# Mutating a minibinder against ribose 5-phosphate isomerase B

The target was ribose 5-phosphate isomerase B from the Bacteroidota/Chlorobiota group.

Target sequence: MIIPIASDHAGYEAKETTKKILESMGFTPVDFGTHSPDSVDYPDFAIQVAAKVNNGEHNQGILICGSGQGMCMTANKYPNVRGALVYNPDVASITRQHNNANILCLPGRELTKEQLETILNSWFKTEFEGGRHERRVNKIQSLTEKKN

Starting binder: SNAERHRRALLKLYQEALAVNQDWLKKTQKRLKALSKEFRADYRKYKRQGLSEAEIQRRLRDLRQEINDTIEAIAQFQKTIRDAQREIRRLRAQ

Folding the sequences together gives this model.
């Protein structure tokens, strides 16, 4: 699976670690930056990943900042994006199973390499359950869709 | 085919990532030029004020660190750009 990935400055080290873990799992990460520890604006990087998932060009993406909050907020402005802030493997499994989350948002300052490994394993091994969960997920877009 | 669709999707994504990283490399090189100019101006100012070399280096410590971090960032953008270019060439040859 091809996985667009980006971070801000606070998520840079976690992004580099995540890329290595993804490669070891047989995935192909493609990195949209940043590569600098200098302060950058997280929305500039979030949109590079979120737009591609929103347009259906890629099934999933990964966004990393300090707390994960800003990346998640920005990504969720896109109607087809279901960004989830994930800080442990239980949350990773649940949001995949029930919410069909398609953008993994990670709190890069708060996670060790070992925690990243367990989250990524749980996220990518977990499938969406469908059924009643599909109906609920579809309401996210249908109830928030702009009308003329 | 599925393999051809995957190859085209990956090629397109690396081309987009290349463009984004090249744009940020240019911005970062411009930032390095601005920081270097600021460093030289501040150094000359402190010399005119009669500060010792030790005092000047203390006052410029943070700016020097920003310059060093920016140089490292440029190297990382260049590496990612080279990696993307290599992958694009590999995918085009298939």
């Amino acid at each position: 699976m091809i996985i667009p990935i980006a971070s801000d400055h606070a998520g840079y080290e976690a992004k580099e670690t995540t890329k290595k873990i993804l490669e070891s799992m047989g995935f192909t990460p493609v990195d949209f930056g940043t590569h600098s520890p200098d302060s950058v604006d997280y929305p500039d990087f979030a949109i590079q990943v979120a737009a591609k998932v929103n347009n259906g060009e890629h099934n999933q993406g990964i966004l990393i900042c300090g707390s994960g909050q800003g990346m998640c907020m920005t990504a969720n402005k896109y109607p087809n994006v279901r960004g989830a802030l994930v800080y442990n493997p239980d949350v990773a499994s649940i949001t995949r199973q029930h919410n069909n989350a398609n953008i993994l948002c990670l709190p890069g300052r708060e996670l060790t390499k070992e925690q990243l490994e367990t989250i990524l394993n749980s996220w990518f091994k977990t499938e969406f359950e469908g059924g009643r969960h599909e109906r609920r997920v579809n309401k996210i877009q249908s109830l928030t869709e702009k009308k003329n | 085919s599925n393999a051809e669709r995957h190859r085209r999707a990956l090629l397109k994504l690396y081309q987009e990532a290349l463009a984004v990283n090249q744009d940020w490399l240019k911005k970062t090189q411009k930032r390095l030029k601005a920081l270097s100019k600021e460093f030289r101006a501040d150094y000359r100012k402190y010399k005119r004020q009669g500060l010792s070399e030790a005092e000047i280096q203390r006052r410029l410590r943070d700016l020097r660190q920003e310059i060093n971090d920016t140089i490292e960032a440029i190297a990382q953008f260049q590496k990612t750009i080279r990696d993307a270019q290599r992958e694009i060439r590999r995918l085009r040859a298939q």

All structures, and all verdicts on binding, were computed rather than measured.

## Candidate 1: N21F

In the binder's first helix, Asn21 hydrogen-bonded to the backbone of target Asp31. For binding to the target, N21F was predicted to be highly detrimental. No reliable complex emerged, perhaps because the ring was too bulky so close to the target's backbone. The starting design remained the template.

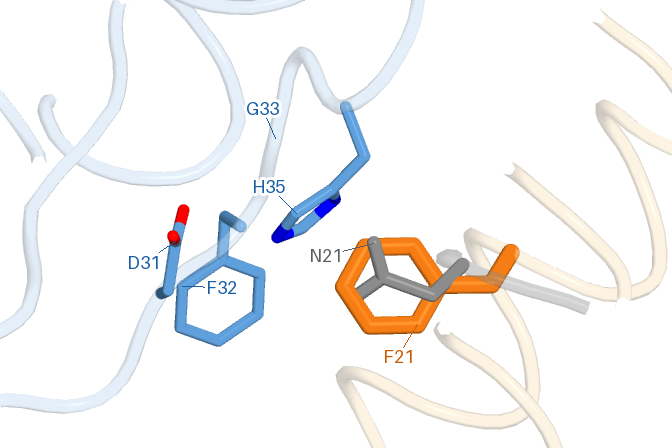
N21F (old side chain gray, new orange) beside target Asp31, Phe32 and His35 (blue). Only one of the repeated predictions is pictured each time, with dashes for its possible hydrogen bonds; the text follows the consensus of the predictions, so the two can differ.

## Candidate 2: Q76K

Gln76, in the binder's second helix, lay against target His35. With Q76K, predicted binding went up. The long lysine reached target Tyr12, while binder Trp24 added contacts with target Ser36 and Asp41 and binder Ala73 left Ser36. The gain may have reflected this resettling, since no new salt bridge appeared. This candidate became the template.

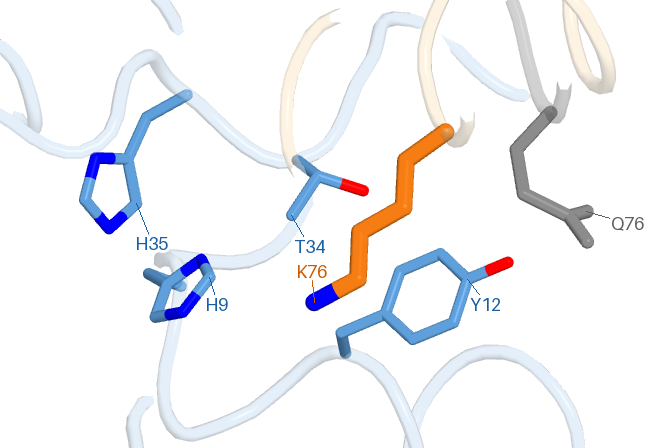
Q76K with target Tyr12 and His35.

## Candidate 3: A73R

Ala73, in the second helix, rested on target Pro37. Bearing A73R, the binder was expected to bind less strongly. Arginine packed against target His35 and Pro37 and hydrogen-bonded to the backbone of Ser36 and Pro37. These added contacts did not explain the decline, and the mutation was dropped.

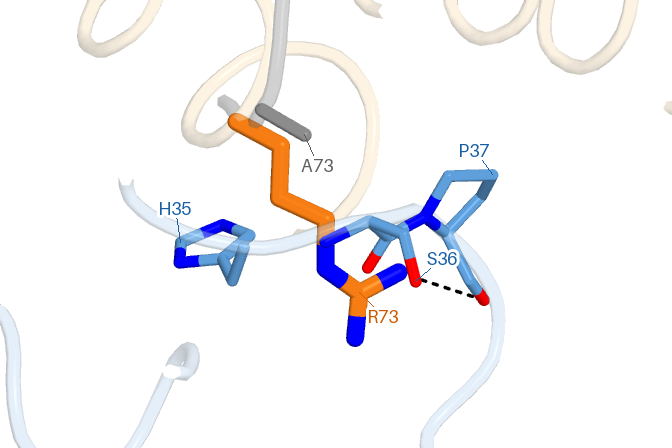
A73R with target His35, Ser36 and Pro37.

## Candidate 4: D69S, A73R and F77Y

Along the second helix, Asp69 grazed target Pro37, Ala73 rested on it, and Phe77 contacted target His35 and Ser36. Together, the mutations were predicted to be strongly detrimental, leaving no dependable pose. Arg73 had been unfavorable alone and may have contributed, but the blame could not be apportioned.

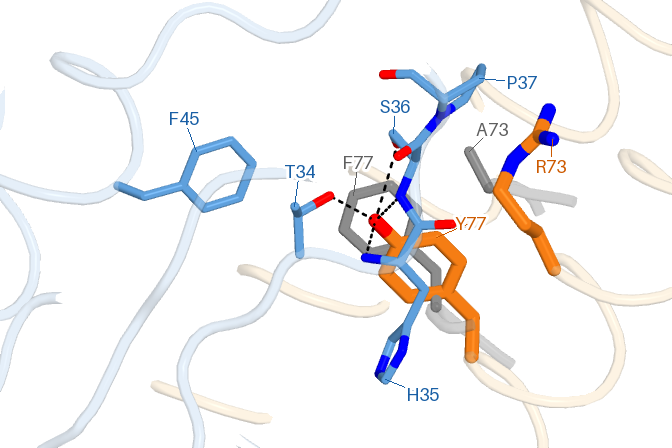
F77Y and A73R near target His35, Ser36 and Pro37.

## Candidate 5: F77Y

Here only Phe77, the binder's ring against target His35 and Ser36, changed. Modelled binding stayed about level. Tyrosine kept the His35 contact and hydrogen-bonded to target Thr34, but binder Trp24 and Thr80 lost contacts, possibly offsetting the new bond. The template kept phenylalanine.

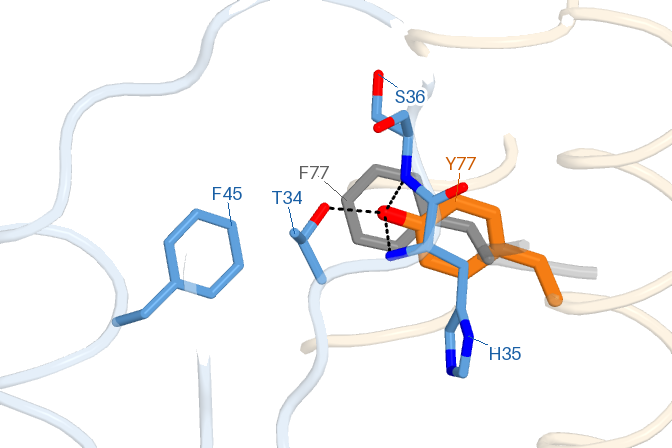
F77Y with target Thr34, His35 and Ser36.

## Candidate 6: A17N

Ala17, in the first helix, sat against target Phe32. Carrying A17N, the binder was predicted to bind far less strongly. It found no convincing placement, suggesting that a larger, polar side chain fitted poorly against this aromatic ring.

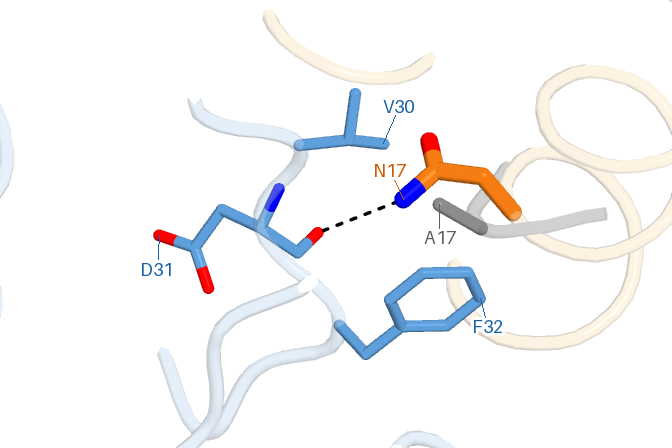
A17N with target Val30, Asp31 and Phe32.

## Candidate 7: W24R

Trp24, in the first helix, spread across target Ser36, Asp41, Asp44 and Phe45. For binding, W24R was computed to be very detrimental, and the complex became uncertain. Although the aspartates offered opposite charges, flexible arginine probably could not replace the broad, rigid indole surface.

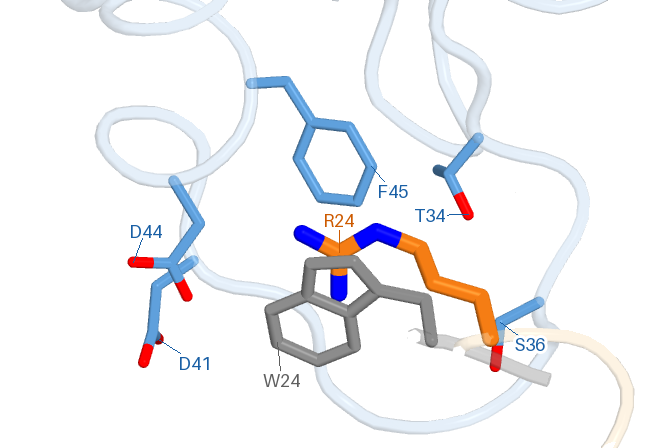
W24R with target Ser36, Asp41, Asp44 and Phe45.

## Candidate 8: A17G

Binder Ala17 presented just a methyl group to target Phe32. With A17G, predicted binding fell sharply. Glycine only brushed target Asp31 and Phe32, and binder Trp24 and Ala73 each lost a contact. Removing the methyl likely left a gap and may have loosened the helix.

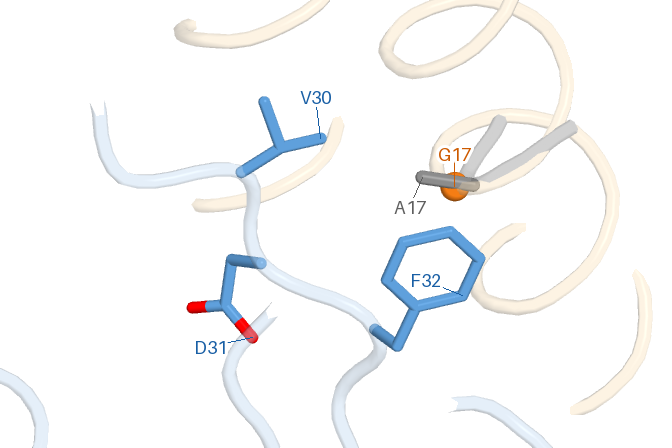
A17G with target Asp31 and Phe32.

## Candidate 9: H6R, W24M and T80N

Binder His6 touched target Ile2, Trp24 covered the patch around target Phe45, and Thr80 met target Asp31. With these mutations, the binder was expected to bind much less strongly. Arg6 hydrogen-bonded to target Thr28, Met24 retained only Phe45, and Asn80 made glancing contacts. Binder Asn21 moved its hydrogen bond to the backbone of target Phe32. Reduced coverage at position 24 was a plausible cause, though not isolated.

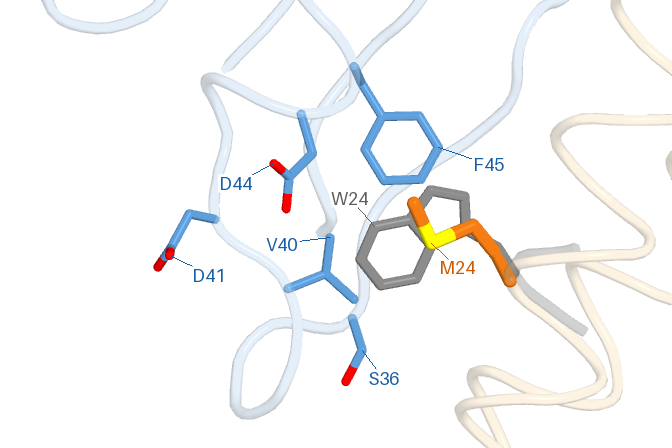
W24M with target Asp41, Asp44 and Phe45.

## Candidate 10: H6I, L13Y and W24Y

In the first helix, His6 met target Ile2, Leu13 nestled among target Pro4, Val30, Phe32, Lys52 and His58, and Trp24 lay over the Phe45 patch. The combination was predicted to be severely detrimental and gave no trustworthy pose. Tyrosine may have overfilled the leucine's site, although the other mutations could also have mattered.

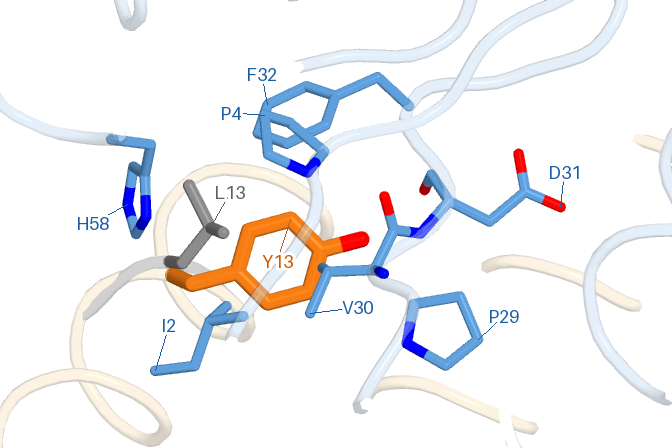
L13Y, overlaid on the template's pose, near target Pro4, Val30, Phe32 and His58.

## Candidate 11: N21F

This mutation returned, now alongside Lys76, again replacing the asparagine bonded to the backbone of target Asp31. Predicted binding dropped steeply. Once more no pose was credible, consistent with too little room for the ring.

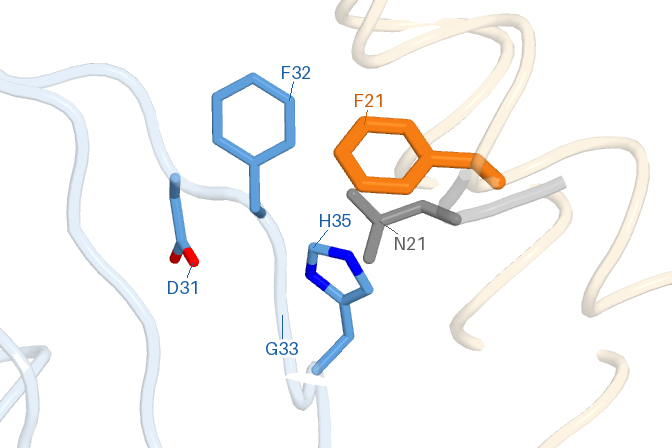
N21F with target Asp31, Phe32, Gly33 and His35.

## Candidate 12: K12Y, N21L and W24Y

Binder Lys12 skimmed target Glu57, Asn21 bonded to target Asp31, and Trp24 spanned the Phe45 patch. Bearing all three mutations, the binder was modelled as binding less strongly. Its Tyr12 found no stable partner, Leu21 leaned on target Phe32, and Tyr24 touched target Phe45 and hydrogen-bonded to Asp41. Binder Val20 lost target Phe32, and binder Glu66 neared the like-charged target Asp38. Lost packing and repulsion may have outweighed the gains.

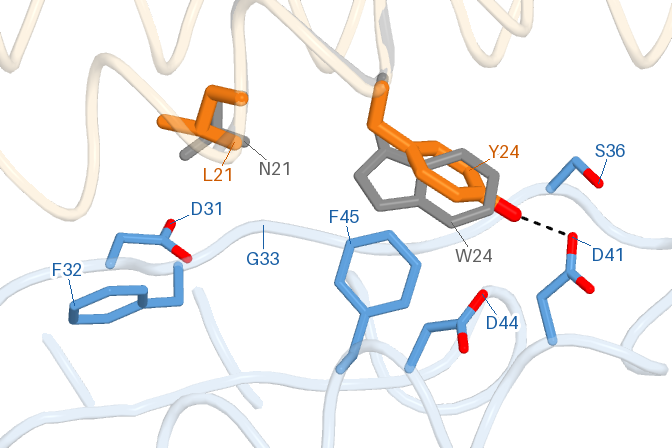
W24Y and N21L near target Phe32, Asp41 and Phe45.

## Candidate 13: N21E

The amide of binder Asn21 engaged the backbone of target Asp31. For binding, N21E was predicted to be markedly detrimental, with no well-defined complex. Glutamate was longer, could not donate a hydrogen bond and probably brought unwelcome negative charge near Asp31.

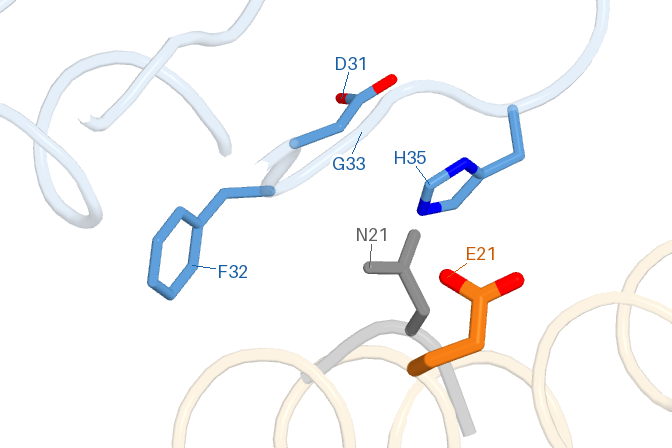
N21E with target Asp31, Gly33 and His35.

## Candidate 14: L10M, A17H and F77E

Binder Leu10 contacted target Ile2 and Thr28, Ala17 faced target Phe32, and Phe77 lay on target His35 and Ser36. Computed binding went far down, and the pose was unresolved. Crowding by His17 would fit the A17N result, but trading the ring at 77 for a charge was also suspect.

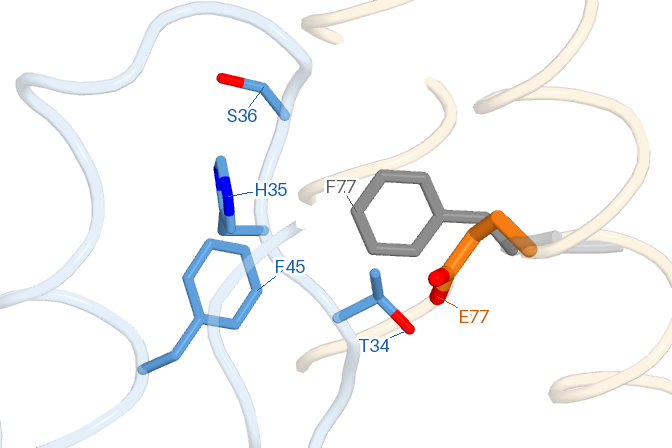
F77E, overlaid on the template's pose, near target His35, Ser36 and Phe45.

## Candidate 15: L13K, Y14Q and K76S

Binder Leu13 and Tyr14 both pressed on target Val30, while Lys76 reached target Tyr12. So mutated, the binder was expected to bind far less strongly, and it could not be placed reliably. Burying a lysine near target Lys52 was probably costly, though its effect could not be separated from the others.

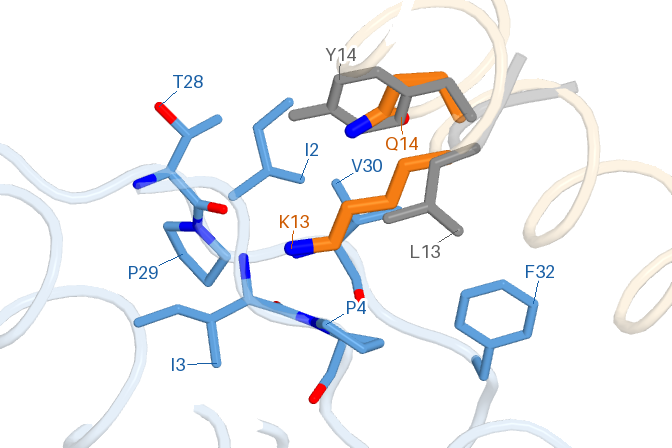
L13K and Y14Q, overlaid on the template's pose, near target Pro4, Val30 and Phe32.

## Candidate 16: W24F

Binder Trp24 bridged target Ser36, Asp41, Asp44 and Phe45. For binding, W24F was predicted to be detrimental. Phenylalanine touched only target Thr34 and Asp44, and binder Ala73 lost target Pro37. The milder penalty than with arginine suggested that an aromatic ring helped, but that a single ring covered too little.

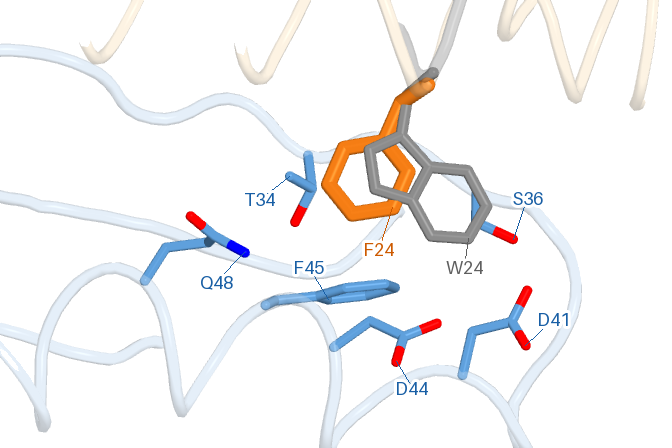
W24F with target Thr34, Asp44 and Phe45.

## Candidate 17: N21D

Binder Asn21, bonded to the backbone of target Asp31, became an acid of similar shape. Predicted binding fell heavily. Aspartate bonded to target His35 instead, binder Trp24 lost two contacts, and binder Asp69 approached target Asp38. As with glutamate, negative charge seemed poorly tolerated here.

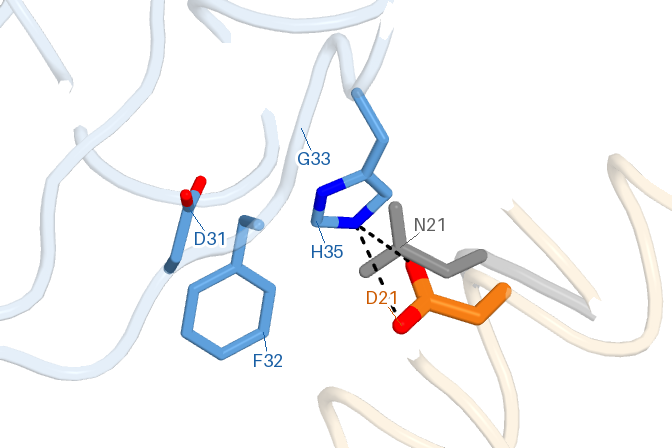
N21D with target Asp31 and His35.

## Candidate 18: N21A, D69S and T80A

Binder Asn21 and Thr80 both contacted target Asp31, and Asp69 grazed target Pro37. Bearing these three smaller side chains, the binder was predicted to bind more strongly. Ala80 packed on target His35, Ala21 lightly touched it, and Ser69 brushed target Asp38. Binder Lys76 settled on target Ser36 and Pro37, while Trp24 and Ala73 lost some contacts.

The backbone hydrogen bond thus proved dispensable in this combination. Less crowding and one fewer acid near Asp38 may have helped, but no mutation could be credited alone. All three were kept.

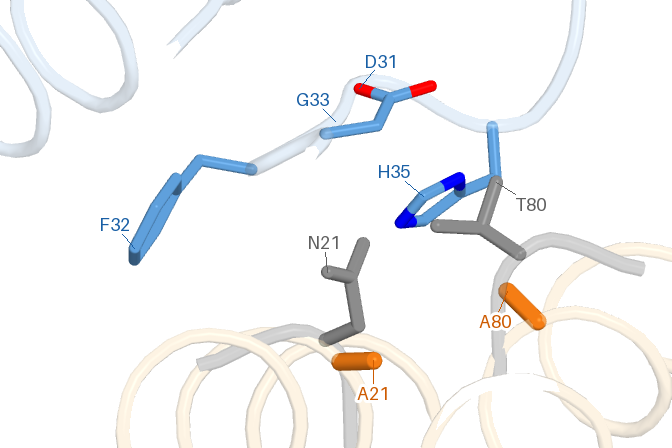
N21A and T80A with target Asp31, Phe32 and His35.

## What the target wants from a binder

Candidate 18 was the best overall. Combining N21A, D69S, Q76K and T80A, it had a confidently modelled interface and far better predicted binding than the starting design.

Final binder: SNAERHRRALLKLYQEALAVAQDWLKKTQKRLKALSKEFRADYRKYKRQGLSEAEIQRRLRDLRQEINSTIEAIAKFQKAIRDAQREIRRLRAQ

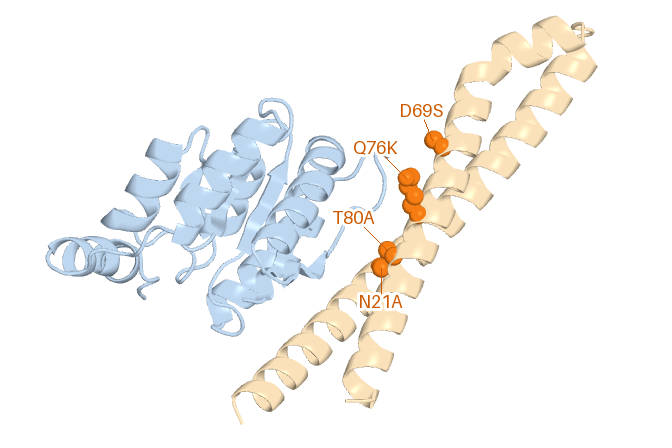
The final complex, with the target pale blue, the binder pale orange and the mutated side chains as orange spheres.

The predictions favored a first helix laying nonpolar side chains, Leu10, Leu13, Tyr14, Ala17 and Val20, across target Ile2, Pro4, Val30 and Phe32. Of these, only Ala17 was tested alone, and both enlarging and shrinking it fared badly. Binder Trp24, over target Val40, Asp44 and Phe45, outperformed every replacement tried. Binder Lys12 and Glu16 formed salt bridges with target Glu57 and Lys52, respectively.

Facing the target loop from His35 to Asp38, the predictions favored lysine at binder position 76, phenylalanine or tyrosine at 77 and, as a set, small uncharged residues at 21, 69 and 80. They disfavored phenylalanine or an acid at 21, and arginine at 73 despite its extra hydrogen bonds.